Designing a minibinder against an archaeal thioredoxin-like fold protein

How can a small helical protein cover a patch of aromatic and aliphatic side chains while accommodating the acids beside it? Burying nonpolar surface is favorable, but burying a charge without a partner is costly. This is the problem posed by our target, a thioredoxin-like fold domain-containing protein from a Candidatus Verstraetearchaeota archaeon.

Target sequence: MSGNVKKVLIEVLGYPEDYACLTAYMWINEIKELLESDFNVEVETRFKDIREFKELSEAPAILVNGHVVMKGLPSEAGYYYEVIYGFLKKSLSTS

Starting binder, 90 residues: SEESYREAVEAAKELTERVAAEAERALEEGGGSEEELLSKLEILEEIGEYVRELLREADEDGASDEVKFIIDKVQAYVFVQYIRLRRRLS

All structures and binding outcomes here are computational estimates, and none has been measured.

The target's site is mostly helical. Its Tyr19, Leu22, Met26, Trp27, Ile31, Leu34 and Tyr81 offer nonpolar surface, while its Glu30, Glu33, Asp38 and loop residue Glu76 bring negative charge. The starting binder meets it with helix 3, where all edits lie unless noted. Each design is made from, and compared with, the best design so far, initially the starting binder.

Q: What do Q75N and A76W do to the predicted interaction?

A: They loosen it greatly, and no reliable bound structure emerges. In the starting design, binder Gln75 touches target Trp27, and binder Ala76 sits against target Trp27 and Glu30. An indole may not fit where a methyl group does, though shortening Gln75 could also contribute.

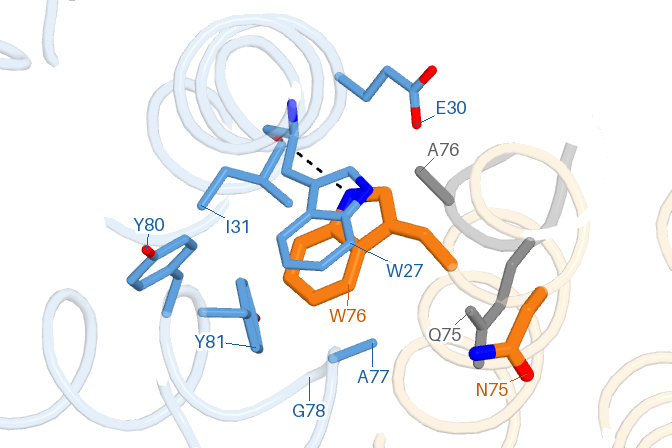
A76W and Q75N near target Trp27, Glu30 and Ile31, with old side chains gray, new ones orange and target residues blue. Throughout, dashed lines are the polar contacts of just the one model drawn; the description keeps to bonds found in a majority of the models.

Q: If we make F69Q and A76Y, do we lose predicted affinity?

A: Yes, it falls steeply, and the binder's placement becomes uncertain. Binder Phe69 normally covers target Tyr19, Leu22, Thr23 and Met26, a largely nonpolar patch that a polar amide probably suits poorly. Tyrosine also puts a large ring in the place of binder Ala76.

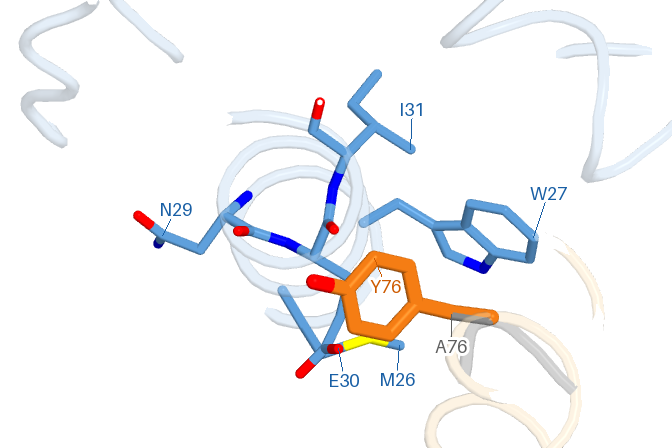
A76Y laid onto the earlier design's pose, near target Met26, Trp27 and Glu30.

Q: With A76L and R87K, does the modelled binder become less sticky?

A: Yes, far less, with no trustworthy docking. Binder Arg87 starts with a salt bridge to target Asp38 and a hydrogen bond to target Tyr81. Lysine keeps the charge, so crowding by leucine near target Trp27 is the likelier, though unproven, cause.

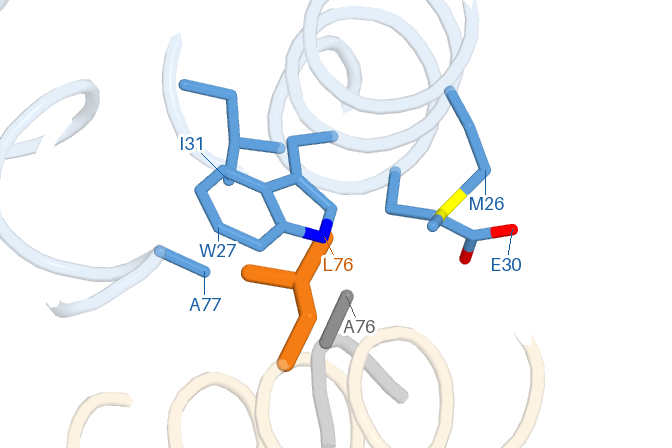
A76L beside target Trp27, Glu30 and Ile31.

Q: Is the pairing of D65F and F69M predicted to be harmful or helpful?

A: Very harmful, apparently, and the complex cannot be modelled with confidence. Binder Asp65 and Phe69 both touch target Tyr19 beforehand. Both replacements are hydrophobic, so hydrophobicity alone seems insufficient. Flexible methionine may be a poor substitute for a flat ring.

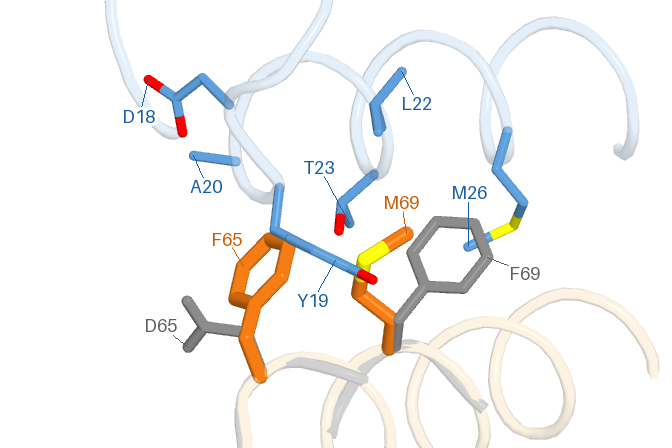
D65F and F69M laid onto the earlier design's pose, near target Tyr19, Leu22 and Met26.

Q: How would F69T and I83V change the computed interaction?

A: They would weaken it sharply, leaving the binding arrangement unresolved. Both edits shrink side chains that cover nonpolar surface, binder Phe69 around target Leu22 and binder Ile83 at target Leu34. The loss plausibly reflects poorer coverage.

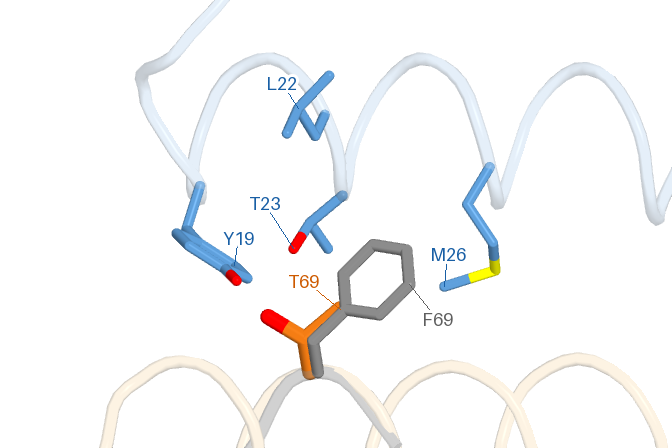
F69T laid onto the earlier design's pose, near target Tyr19, Leu22, Thr23 and Met26.

Q: What do F69Q and D72F do to the modelled interaction?

A: They loosen it severely, and no dependable complex forms. Binder Asp72 originally touches target Met26 and hydrogen bonds to target Trp27, a bond that a phenyl ring cannot make. A ring one turn along the helix does not appear to make up for losing binder Phe69.

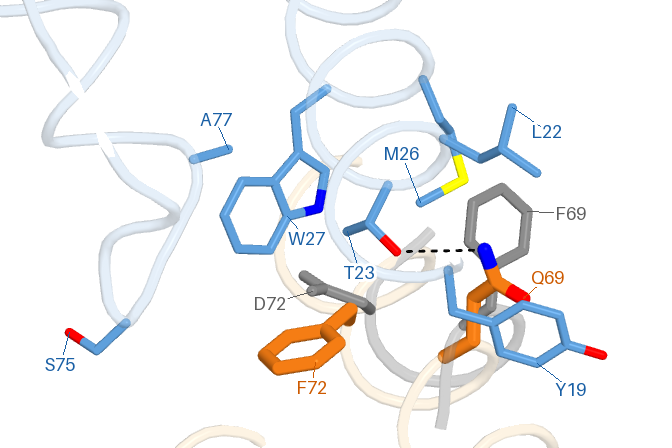
F69Q and D72F near target Tyr19, Met26 and Trp27.

Q: If we make K73P and F79Y, is predicted affinity lost?

A: Yes, it drops a long way, and the pose is in doubt. Proline replaces binder Lys73, a neighbor of target Met26, and may kink the helix. Tyrosine adds a hydroxyl where binder Phe79 nestles among target Trp27, Ile31, Gly78 and Tyr81. Either could be responsible.

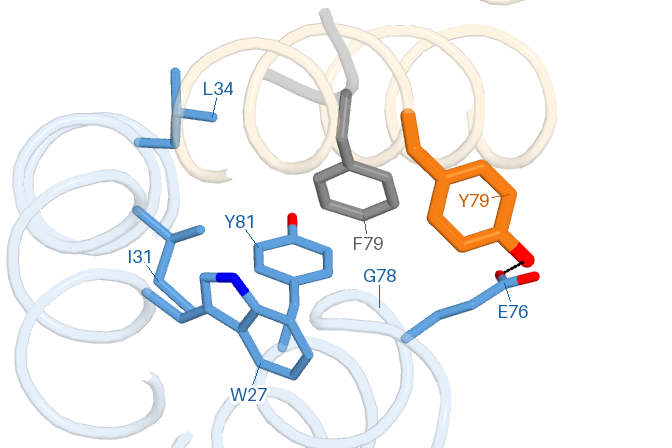
F79Y among target Trp27, Ile31, Gly78 and Tyr81.

Q: With E66P and I83M, is the binder expected to become less sticky?

A: No, it becomes stickier. Binder Glu66 only grazes target Tyr19, whereas Pro66 rests against it, near the start of the helix where proline is more easily tolerated. Met83 keeps isoleucine's contact with target Leu34 and also reaches target Tyr81. Binder Arg87 gains contact with Leu34 and a hydrogen bond to its backbone, while binder Phe79 leaves target Gly78 and binder Val80 leaves target Ile31. Better nonpolar coverage may explain the gain, though neither edit is isolated. Both carry forward in the best design so far.

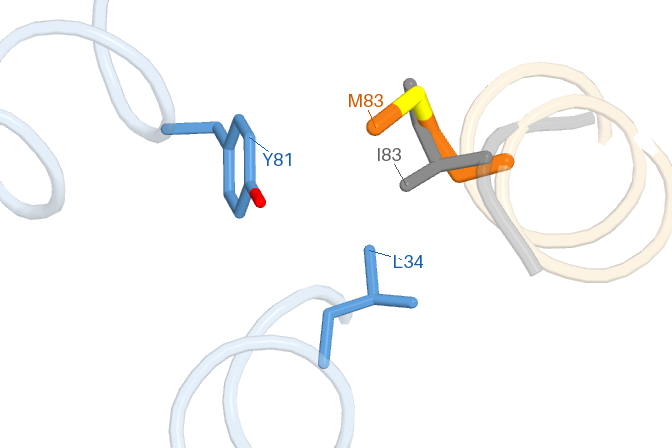
I83M beside target Leu34 and Tyr81.

Q: Does the model find F69Y with A76L harmful or helpful?

A: Strongly harmful, apparently, with no credible bound pose. Binder Ala76 now lies against target Met26, Trp27 and Glu30, where leucine may be too bulky. That leaves us unable to judge the hydroxyl added to binder Phe69 on its own.

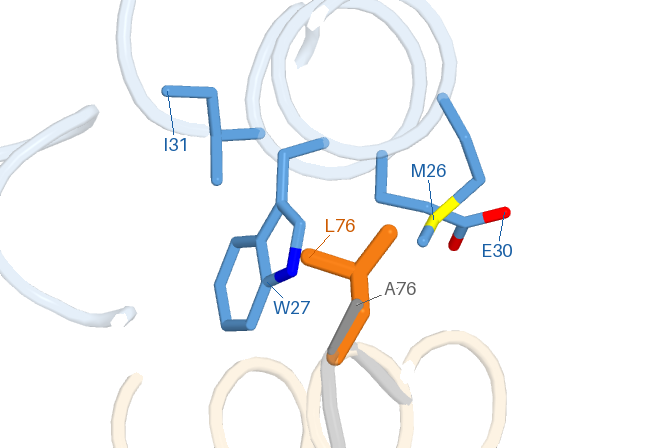
A76L laid onto the earlier design's pose, near target Met26, Trp27 and Glu30.

Q: How would D65M and V80R change the predicted interaction?

A: They would weaken it greatly. Binder Met65 touches target Tyr19 as aspartate does. Binder Val80 touches target Glu30, and its replacement arginine forms a salt bridge there and reaches target Leu34. These contacts look attractive and do not explain the loss.

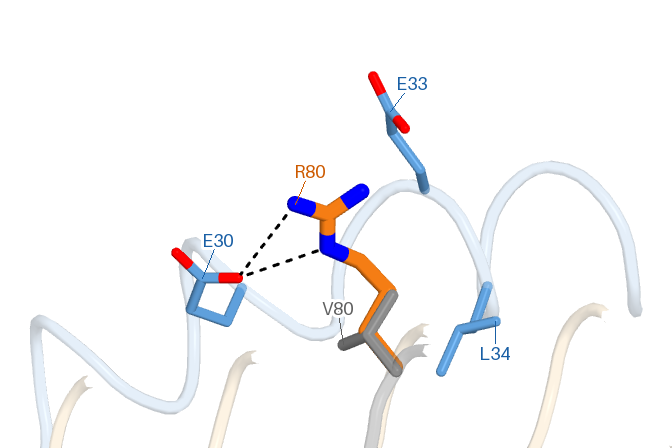
V80R near target Glu30, Glu33 and Leu34.

Q: What do A76M and R84L do to the computed interaction?

A: They loosen it considerably. Binder Met76 gives up alanine's contact with target Met26 and extends to target Ile31 and Ala77, while binder Gln75 and Phe79 lose touch with target Trp27. Binder Leu84 forfeits arginine's salt bridge to target Glu33 and only brushes target Leu34. Both the rearrangement and the lost charge may matter.

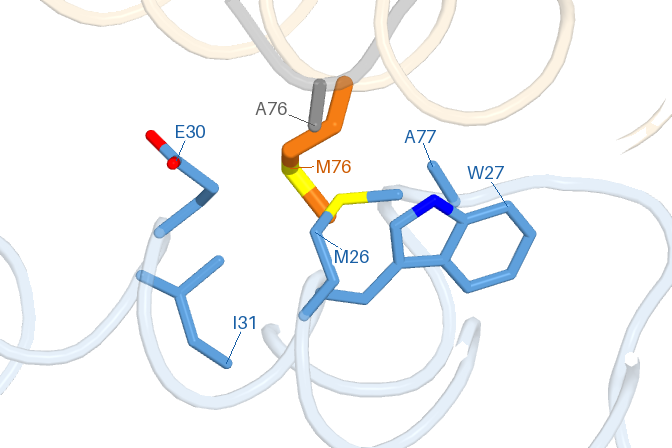
A76M among target Trp27, Glu30, Ile31 and Ala77.

Q: If we make K73H and Q75D, does predicted affinity fall?

A: No, it rises. Binder His73 keeps lysine's contact with target Met26 and adds a hydrogen bond to target Glu30. Binder Asp75 leaves glutamine's place by target Trp27, touches target Glu76 and accepts a hydrogen bond from the backbone of target Ala77. Arg52, on binder helix 2, gains a salt bridge to that same Glu76. Meanwhile, binder Lys68 replaces Pro66 against target Tyr19, and binder Asp72 loses its side-chain bond to Trp27. The new polar pairings plausibly drive the gain, and both edits join the best design so far.

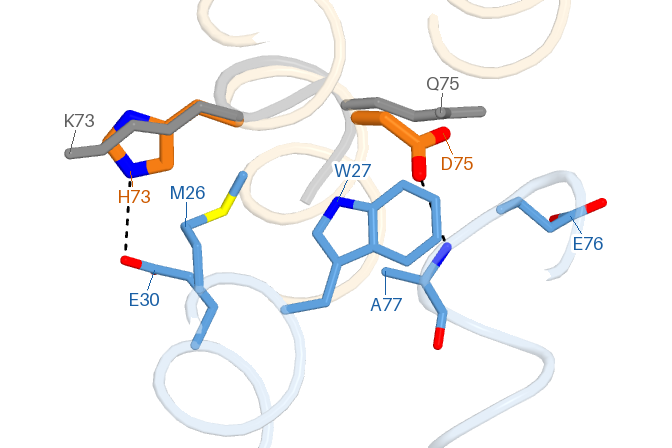
K73H and Q75D near target Met26, Glu30, Glu76 and Ala77.

Q: With D65E and F79L, does the modelled binder become less sticky?

A: Yes, much less. Binder Glu65 preserves the contact with target Tyr19. Binder Phe79 spans target Ile31, Leu34, Gly78 and Tyr81, but leucine reaches only target Ala77, and binder Asp75 loses its bond to that residue's backbone. Losing the ring looks like the main cost.

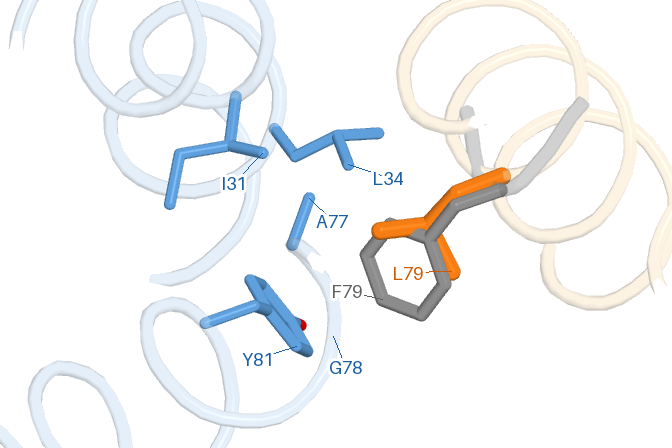
F79L near target Ile31, Leu34, Ala77 and Tyr81.

Q: Is R52K with V67T predicted to be harmful or helpful?

A: Neither, apparently. On binder helix 2, lysine keeps arginine's positive charge and its salt bridge to target Glu76. Binder position 67 makes no steady target contact as valine or threonine. Binder Asp72 loses a hydrogen bond to target Tyr19 without evident cost. The edits are not kept.

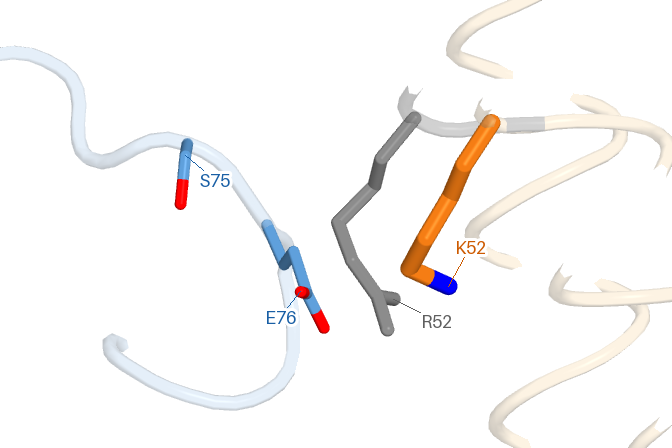
R52K beside target Ser75 and Glu76.

Q: How would R52H and R87K change the modelled interaction?

A: They likely wouldn't change it. Binder His52 still touches target Glu76 but lacks the salt bridge, which therefore seems dispensable. Binder Lys87 retains arginine's bonds to target Asp38 and Tyr81 while letting go of target Leu34. The best design so far stands.

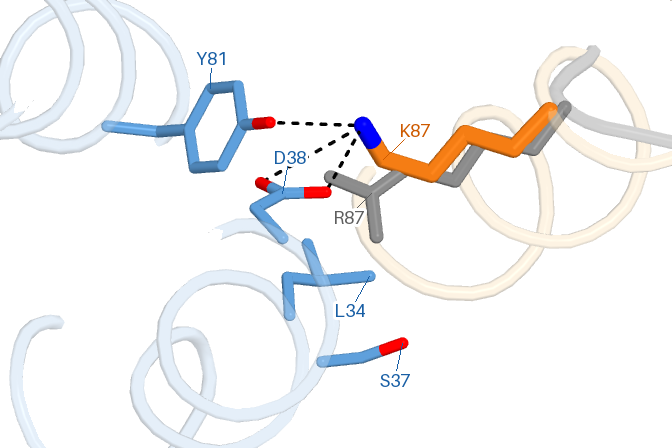
R87K near target Leu34, Asp38 and Tyr81.

Q: What do R84K and R87W do to the predicted interaction?

A: Nothing notable; it holds. Binder Lys84 maintains the salt bridge to target Glu33. Binder Trp87 trades arginine's links to target Leu34, Asp38 and Tyr81 for contact with target Ser37, suggesting that this edge of the interface is forgiving. Neither edit carries forward.

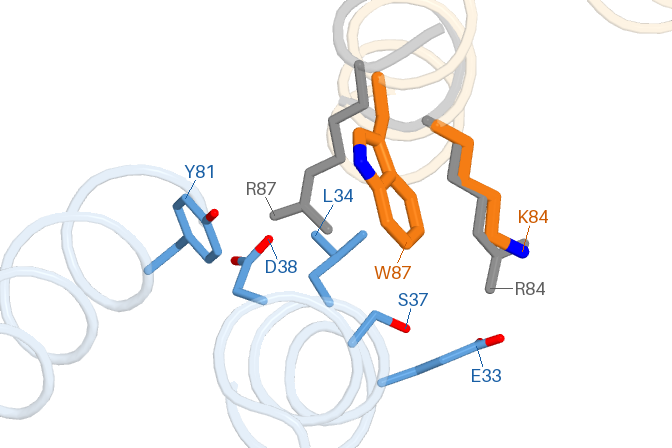
R84K and R87W near target Glu33, Ser37 and Asp38.

Q: If we make D72A and A76M, do we lose computed affinity?

A: Yes, a great deal. Binder Ala72 keeps its backbone bond to target Trp27 but loses aspartate's links to target Tyr19 and Thr23. Binder Met76 spreads beyond target Glu30 to Trp27, Ile31 and Ala77, while binder His73 loses its bond to Glu30. The extra bulk may be displacing a useful neighbor.

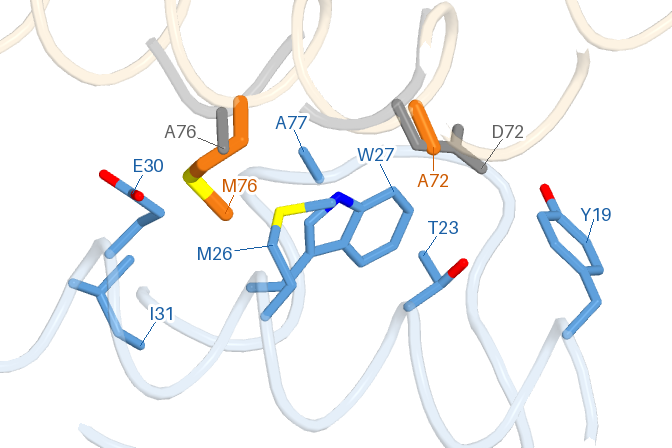
D72A and A76M near target Tyr19, Trp27, Glu30 and Ile31.

Q: With D65P and D72L, is the binder predicted to become less sticky?

A: Yes, less sticky. Binder Pro65 still touches target Tyr19. Binder Leu72 stays against target Thr23 and Trp27 but cannot make aspartate's hydrogen bond to Tyr19. That bond has gone before without penalty, so the accompanying loss of binder Asp75's bond to target Ala77 may matter more.

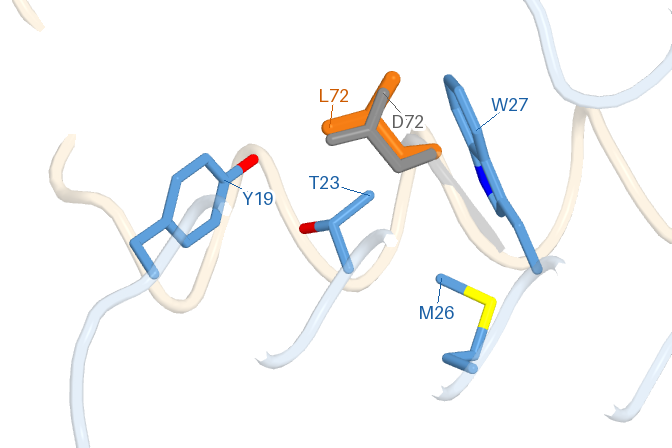
D72L near target Tyr19, Thr23 and Trp27.

Q: Does the model find R52F with D65V harmful or helpful?

A: Very harmful, apparently. Phe52, on binder helix 2, touches target Glu76 without a salt bridge, and binder Val65 still meets target Tyr19. Histidine loses the same bridge harmlessly, so the contacts explain little. Perhaps a wholly nonpolar ring suits the acid poorly, or Asp65 helps stabilize the start of the binder's helix 3.

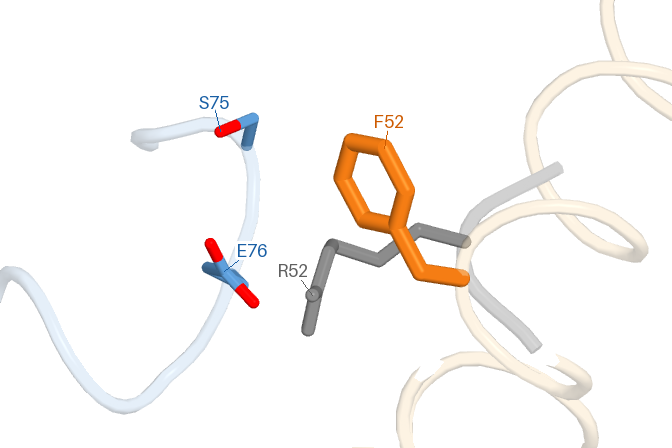
R52F beside target Ser75 and Glu76.

The best design overall carries E66P, K73H, Q75D and I83M. It is predicted to bind far better than the starting binder, with a confidently modelled interface.

Final binder sequence: SEESYREAVEAAKELTERVAAEAERALEEGGGSEEELLSKLEILEEIGEYVRELLREADEDGASDPVKFIIDHVDAYVFVQYMRLRRRLS

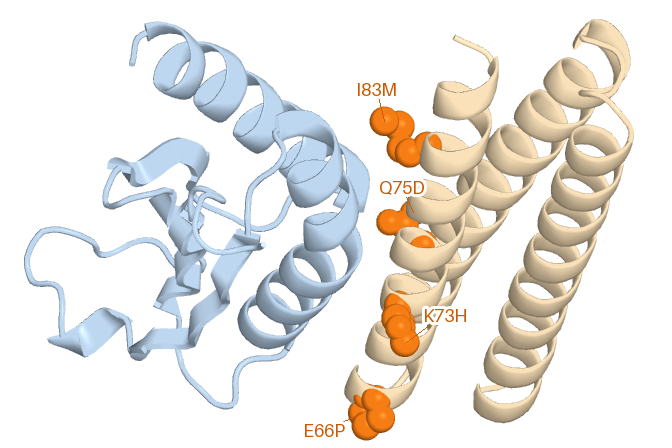
The final complex, with the target pale blue, the binder pale orange and side chains that differ from the start as orange spheres.

What, then, does this target want? Because the edits come in pairs, each preference is an inference. The predictions favor phenylalanine at binder position 69, over target Tyr19, Leu22, Thr23 and Met26, and at binder position 79, among target Ile31, Leu34 and Tyr81. Between them they favor a small residue, Ala76, since every design that enlarges it fares far worse. They also favor binder Met83 reaching target Leu34 and Tyr81, together with Pro66.

Around this core, the predictions favor well-placed polar partners: binder His73 for target Glu30, binder Asp75 for the backbone of target Ala77, and a positive side chain at binder position 84 for target Glu33. Binder Asp65 and Asp72 are best retained, as every design replacing either loses ground. Binder position 52 accepts arginine, lysine or histidine, and position 87 accepts arginine, lysine or tryptophan. The predictions argue against replacing either phenylalanine, adding bulk at binder position 76, putting proline in the middle of the binding helix, or assuming that an extra salt bridge must help.